Q: What surface does this nanobody cover on its target, the flagellar protein FliL from Pseudomonadota?

Target: MRNFWTIFTVALLIFSASAQANESKEGGSSPYAKLEVFTVNLQGLTHYLQVGIALKVSKSEVGEEVKVWNPVIRHELILLLSSQNSEELATTEGKKKVMAAIKTVINKILKLDDKEGVTDVLFESFVIQ

Starting binder: EVQLVESGGGVVQPGRSLRLSCAASGFTLSDNIMHWVRQAPGKGLEWIGNIYEGGLTAYNPSLKSLVTISRDDSTNTLYLQMNSLRAEDTAIYYCAKEDPDVLSENPLDRLDYWGKGTLVTVSS

The two are predicted to dock like this:
Amino acid sequence: MRNFWTIFTVALLIFSASAQANESKEGGSSPYAKLEVFTVNLQGLTHYLQVGIALKVSKSEVGEEVKVWNPVIRHELILLLSSQNSEELATTEGKKKVMAAIKTVINKILKLDDKEGVTDVLFESFVIQ
Amino acid sequence: EVQLVESGGGVVQPGRSLRLSCAASGFTLSDNIMHWVRQAPGKGLEWIGNIYEGGLTAYNPSLKSLVTISRDDSTNTLYLQMNSLRAEDTAIYYCAKEDPDVLSENPLDRLDYWGKGTLVTVSS
Repeated sequence: MRNFWTIFTVALLIFSASAQANESKEGGSSPYAKLEVFTVNLQGLTHYLQVGIALKVSKSEVGEEVKVWNPVIRHELILLLSSQNSEELATTEGKKKVMAAIKTVINKILKLDDKEGVTDVLFESFVIQ
Repeated sequence: EVQLVESGGGVVQPGRSLRLSCAASGFTLSDNIMHWVRQAPGKGLEWIGNIYEGGLTAYNPSLKSLVTISRDDSTNTLYLQMNSLRAEDTAIYYCAKEDPDVLSENPLDRLDYWGKGTLVTVSS
């Protein structure tokens, strides 16, 4: 298998508009790192999931690593989410299992354990259609 | 030392069900991603599915309706339930532990410890 990993890491050069530089974000110390929304087809291809995910991180350096590894994180989460079926994901227990799996996968990518890496995963939105 | 020991294989008639066990020692199952893999006579390895630390499962789409992976954390034992078995399900079945340090799209490339396997023969 070759590498296709290097092809699309540069797609985000859209609007470095002018300087509303500050509006609120600073939160270099924020304990959360938000991921862009995922839209994936679920197993069987009759349903899809749109999900917004926020990661609670142990310290700000972990949030920076999430940004560095973002393409790998997104790739692995797409694979994980698209392998799920809609019926299980609709339950509270299914959602808890997915949150735990997301934490595991991301911490594996970051090479950090659960105390030093992502400490919790939150859904900001979760819609099966 | 990490060990995985599969059991529960044997000869079973088509249409029947069988549950395989994998006893783990030297590590905690619920702290790791665990997989089931099989190899039919004369064929390559076929990934069946996995279970994540929190209990989420994922399956090979071609096997999804036939298999269920579960685990009992109190006995540190992984299970594979197989239903409606057919002759083509004859294979050696392995449980395997995922290496936390390996990244690959192919689940088979991520596995560091394997059991010895248990043979399932589906035959009338």

A: It covers a mostly helical surface, roughly target residues Val72 to Gln84 and Lys97 to Lys111, plus Gln43 in a loop. Numbering runs sequentially along each chain, with no antibody scheme. Every structure and binding outcome here comes from computation rather than experiment.

Q: Taking the starting binder as the incumbent, how would you rate Tyr59Phe?

A: Neutral for predicted binding, most likely. Binder Tyr59, in CDR2, only grazes target Gln43, and phenylalanine makes no lasting contact. The hydroxyl seems to contribute little, and the incumbent stays.

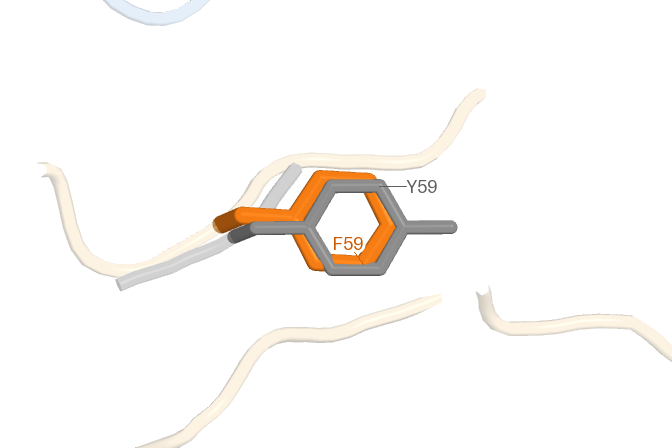
Tyr59Phe, with no target residue near enough to draw; close-ups show the old side chain in gray, the new in orange and target residues in blue. These views use one predicted model apiece and draw its polar contacts as dashes; the discussion ignores those that don't recur across predictions.

Q: What would you expect from Leu56His together with Ala58Asp?

A: Expect much weaker binding, probably. In CDR2, binder Leu56 nestles among target Leu80, Gln84, Lys97, Val98 and Ala101, while binder Ala58 brushes target Ser83 and Gln84. The new design cannot be placed reliably. Added polarity may suit this largely nonpolar patch poorly, but either substitution could be responsible.

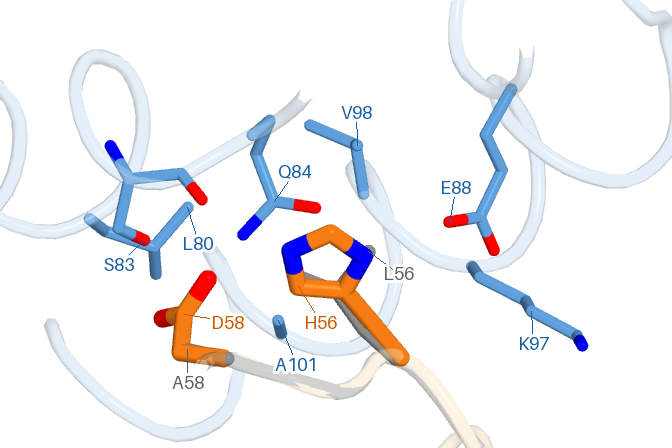
Leu56His and Ala58Asp laid onto the earlier pose, with target Leu80, Ser83, Gln84, Glu88, Lys97, Val98 and Ala101.

Q: In what direction, if any, would Leu56Phe move binding?

A: Sharply downward, in the prediction. Leucine's snug packing gives way to an uncertain binding mode. Phenylalanine is also hydrophobic, so its larger, flat ring is presumably a poor fit.

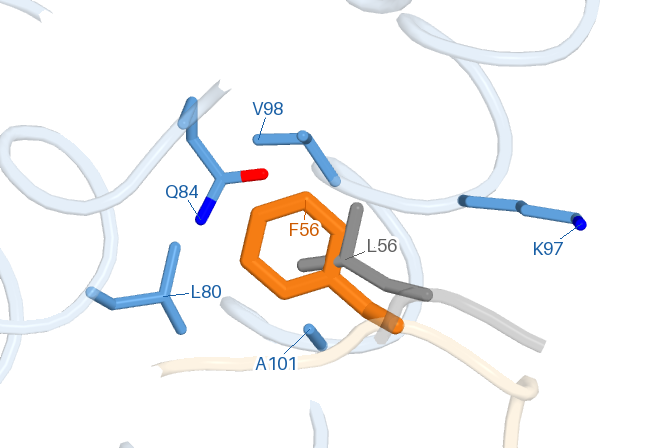
Leu56Phe with target Leu80, Gln84, Lys97, Val98 and Ala101.

Q: Is binding lower or higher after Tyr52Arg?

A: It is predicted to be far lower. Binder Tyr52, in CDR2, rests against target Leu80 and Ala101, and with arginine no trustworthy arrangement emerges. A flexible, charged side chain probably cannot replace a ring on that nonpolar surface.

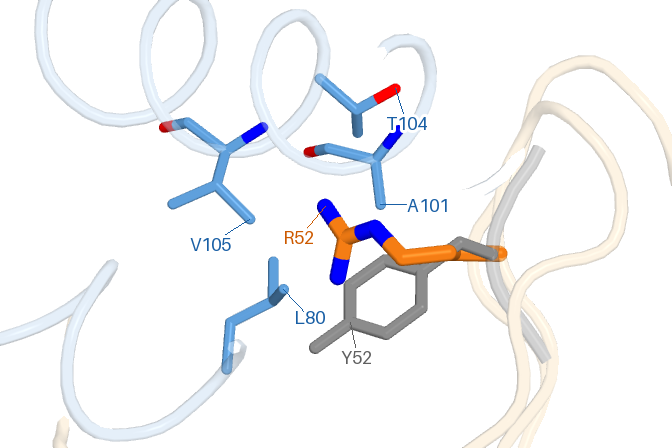
Tyr52Arg laid onto the earlier pose, with target Leu80, Ala101, Thr104 and Val105.

Q: How does Glu105Asp rate?

A: Strongly beneficial, by prediction, and this design becomes the incumbent. Binder Glu105, in CDR3, leans on target His75 and hydrogen-bonds to it. Aspartate keeps the bond, although it sits near the like charge of target Glu76. The shorter side chain may hold that bond with less flexibility to lose, but the contacts do not explain so large a gain.

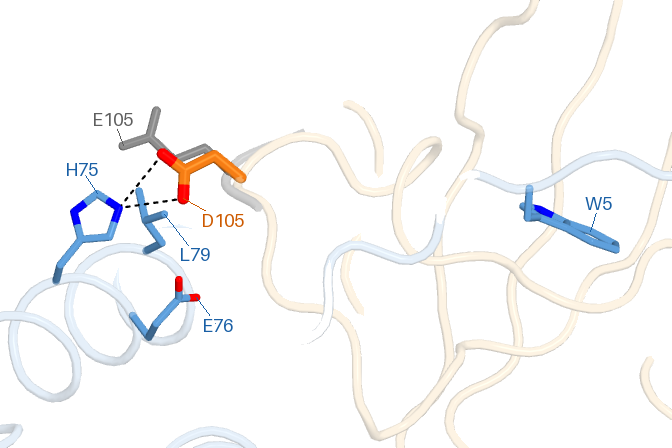
Glu105Asp with target Trp5, His75, Glu76 and Leu79.

Q: What should I expect if Val102Gly is added?

A: Expect weaker binding, likely. This CDR3 residue hydrogen-bonds to target Lys108 through its backbone, and glycine does the same. With that contact unchanged, the cost may come from a floppier loop.

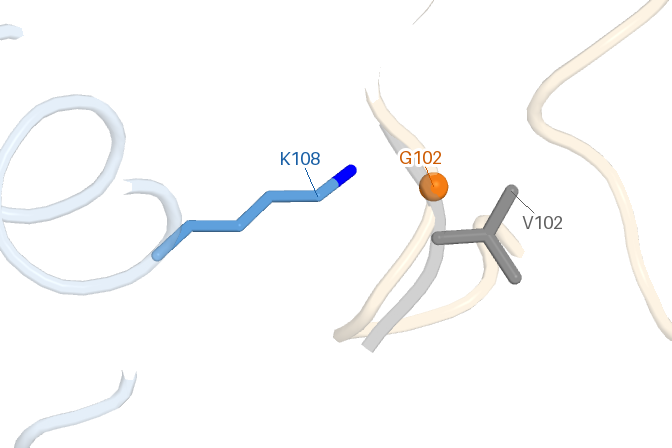
Val102Gly with target Lys108.

Q: Which way, if any, would Glu98Lys move binding?

A: Steeply downward, as modelled. Binder Glu98, in CDR3, forms a salt bridge with target Lys108, and the lysine design has no dependable placement. Reversing the charge probably turns attraction into repulsion.

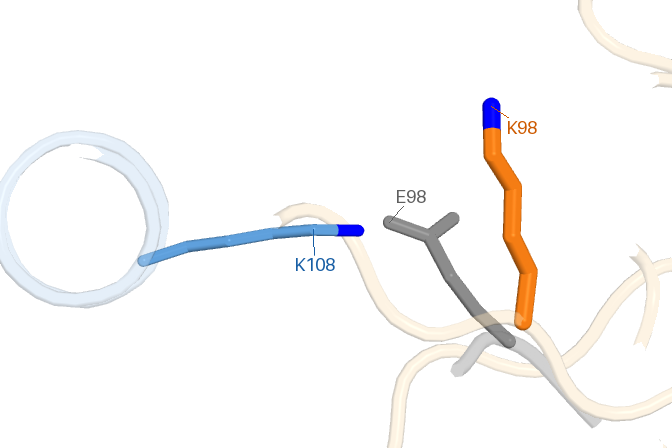
Glu98Lys laid onto the earlier pose, with target Lys108.

Q: Is binding lower or higher with Leu29Phe and Asp109Asn?

A: Higher, in the prediction, so both join Glu105Asp in the incumbent. Neither binder position, 29 in CDR1 or 109 in CDR3, touches the target consistently before or after, so the contacts offer no explanation. An effect on loop shape is possible, and neither substitution can be credited alone.

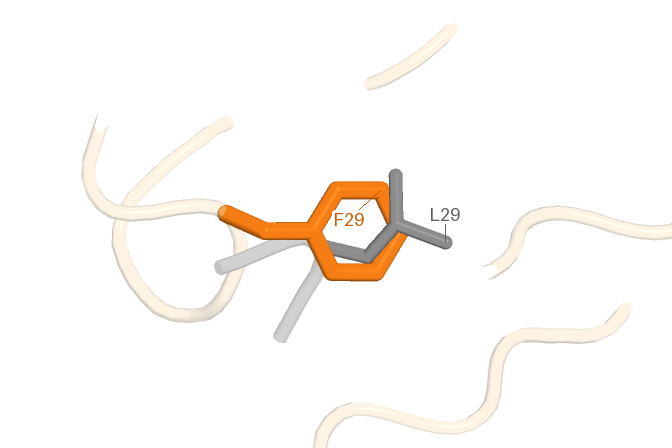
Leu29Phe, with no target residue near enough to draw.

Q: How would you rate Leu56Thr combined with Asp99Trp?

A: Very harmful to predicted binding. In the incumbent, Leu56 fills the patch around target Leu80 and Val98, and the backbone of binder Asp99, in CDR3, bonds to target Lys108. The new design finds no convincing fit. Threonine may underfill the patch, or tryptophan may distort the loop; the effects cannot be separated.

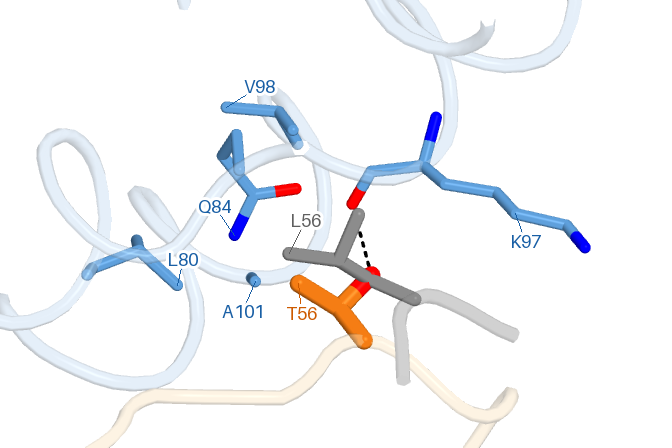
Leu56Thr with target Leu80, Gln84, Lys97, Val98 and Ala101.

Q: What would you expect from Leu56Phe on the current incumbent?

A: Expect much weaker binding again. Leucine occupies the same patch as before, and phenylalanine again leaves the complex ill defined. The substitutions carried forward apparently make no room for the ring.

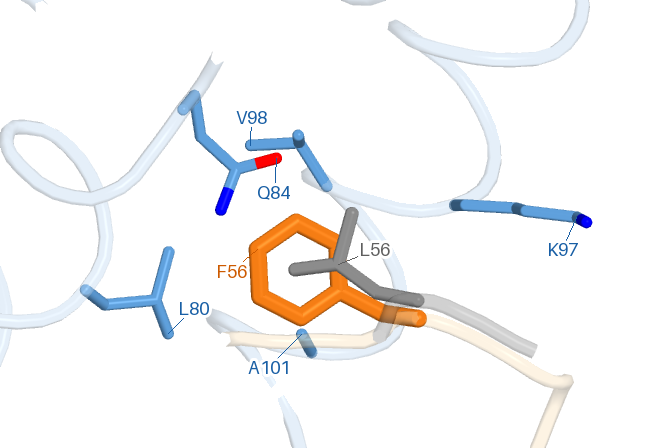
Leu56Phe with target Leu80, Gln84, Lys97, Val98 and Ala101.

Q: In what direction, if any, would Glu53Pro take binding?

A: Far upward, as computed, making this design the incumbent. Binder Glu53, in CDR2, lies against target Thr104 and hydrogen-bonds to it. Proline gives up the bond but keeps the packing, and neighbouring binder Tyr52 now reaches target Val105 as well. Proline's rigid backbone may hold the loop in a shape that seats the tyrosine better.

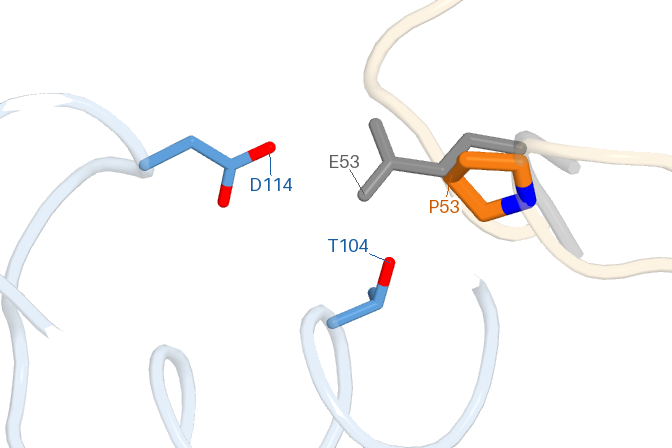
Glu53Pro with target Thr104 and Asp114.

Q: Is binding lower or higher after Tyr52Val with Asp105Thr?

A: Far lower, the prediction says. Binder Tyr52 covers target Leu80, Ala101 and Val105, and binder Asp105 bonds to target His75. With both replaced, the binder's position is uncertain. Valine offers less surface and threonine lacks the carboxylate, so either loss could matter.

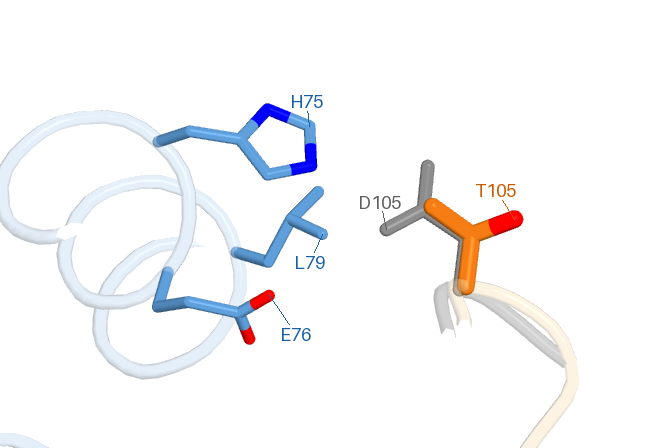
Asp105Thr laid onto the earlier pose, with target His75, Glu76 and Leu79.

Q: How do Ile33Asn and Asp105Arg rate together?

A: Very harmful to modelled binding. Binder Ile33, in CDR1, sits against target Thr104, a contact asparagine fails to keep. Arginine only skims target His75, where aspartate makes a hydrogen bond, and binder Tyr52 also slips off target Leu80. These losses probably add up, though each substitution's share is unknown.

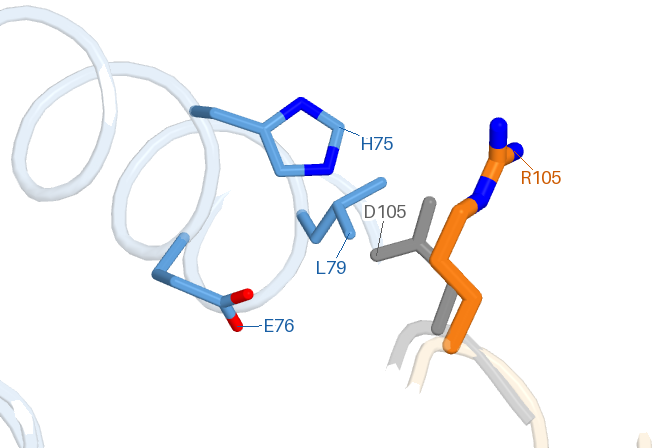
Asp105Arg with target His75, Glu76 and Leu79.

Q: What would you expect from Tyr52Phe?

A: Expect roughly unchanged binding. Phenylalanine keeps the contacts with target Leu80, Ala101 and Val105 and adds target Thr104. Set beside the arginine result, this suggests that the ring matters and the hydroxyl is dispensable. The incumbent retains tyrosine.

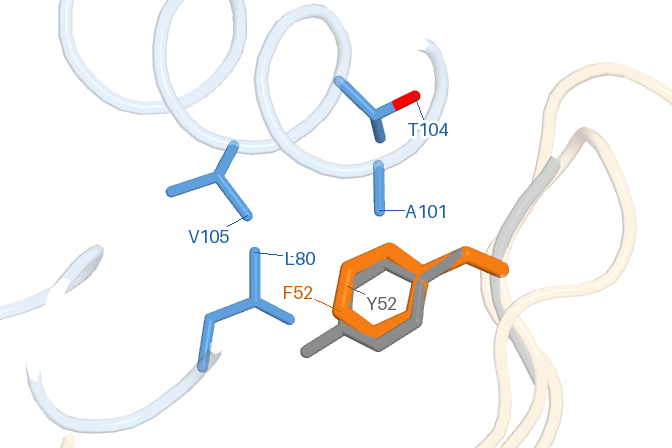
Tyr52Phe with target Leu80, Ala101, Thr104 and Val105.

Q: Where, if anywhere, would Gly54Ser move binding?

A: A long way downward, by prediction. Binder Gly54, in CDR2, lightly touches target Lys97 and Ala100. Serine presses against that lysine and hydrogen-bonds to its backbone, but binder Pro53 loses its contact with target Thor104. Even a small side chain may shift this loop enough to outweigh a new bond.

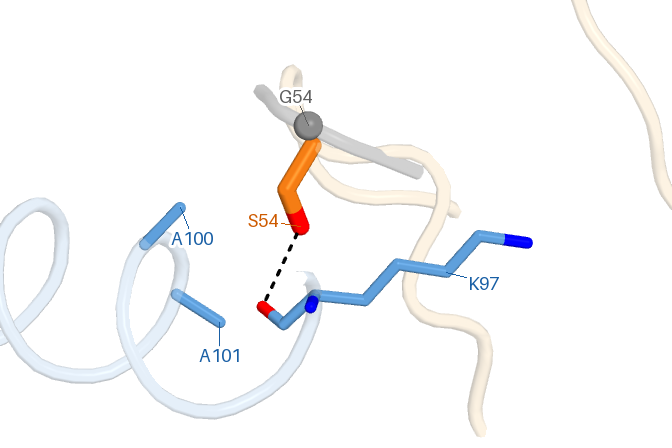
Gly54Ser with target Lys97, Ala100 and Ala101.

Q: Is binding lower or higher after Val102Asp?

A: Lower, as modelled. The backbone bond to target Lys108 persists, and binder Arg110 even gains a salt bridge with target Glu76, so the contacts do not account for the drop. Since glycine also fares worse, valine's branched side chain may help shape CDR3.

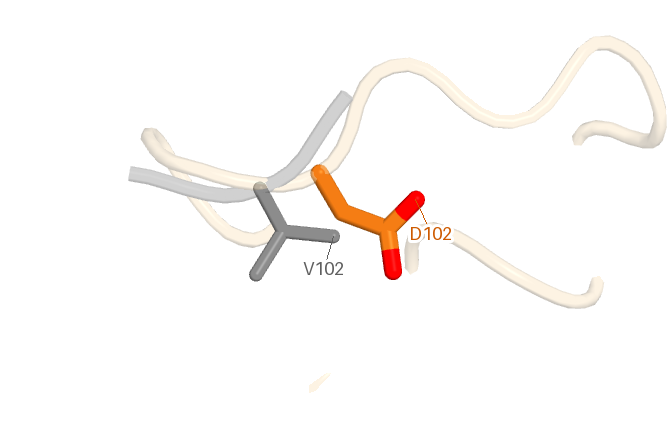
Val102Asp, with no target residue near enough to draw.

Q: Which design is best overall?

A: The one carrying Leu29Phe, Glu53Pro, Glu105Asp and Asp109Asn. It is predicted to bind far better than the start, with a confidently modelled interface.

Its sequence: EVQLVESGGGVVQPGRSLRLSCAASGFTFSDNIMHWVRQAPGKGLEWIGNIYPGGLTAYNPSLKSLVTISRDDSTNTLYLQMNSLRAEDTAIYYCAKEDPDVLSDNPLNRLDYWGKGTLVTVSS

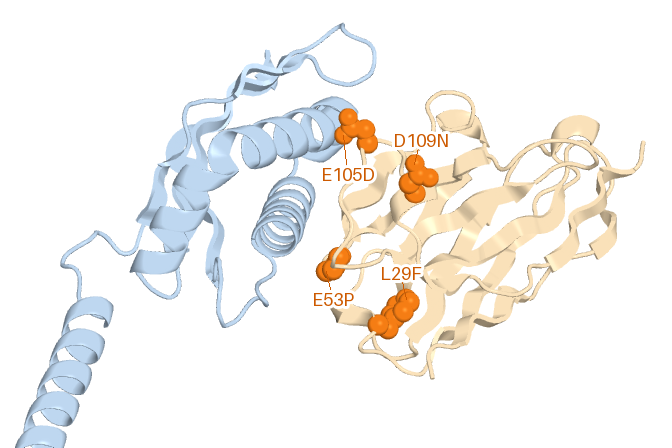
The whole final complex, with the target in pale blue, the binder in pale orange and side chains that differ from the start as orange spheres.

Q: What does this target want from a binder?

A: The predictions favor closely fitted hydrophobic packing from CDR2 around target Leu80, Val98, Ala101 and Val105. That means leucine at binder position 56 and an aromatic ring at 52, supported by proline at 53 and glycine at 54. Binder Ile33 joins the proline against target Thor104, though its own contribution is not isolated.

In CDR3, they favor engaging target Lys108 through a salt bridge from binder Glu98, backbone bonds from binder Asp99 and Val102, and packing from binder Leu103. A short acidic side chain at binder position 105 suits target His75, and binder Phe29 and Asn109 are favored as a pair without steady target contact.

They disfavor, on the binder, a positive charge at 52 or 98, a bulky ring at 56, serine at 54, and glycine or aspartate at 102. Polar replacements at 56 also fare poorly, but appear only alongside other substitutions. An extra hydrogen bond or salt bridge does not guarantee better predicted binding on this surface.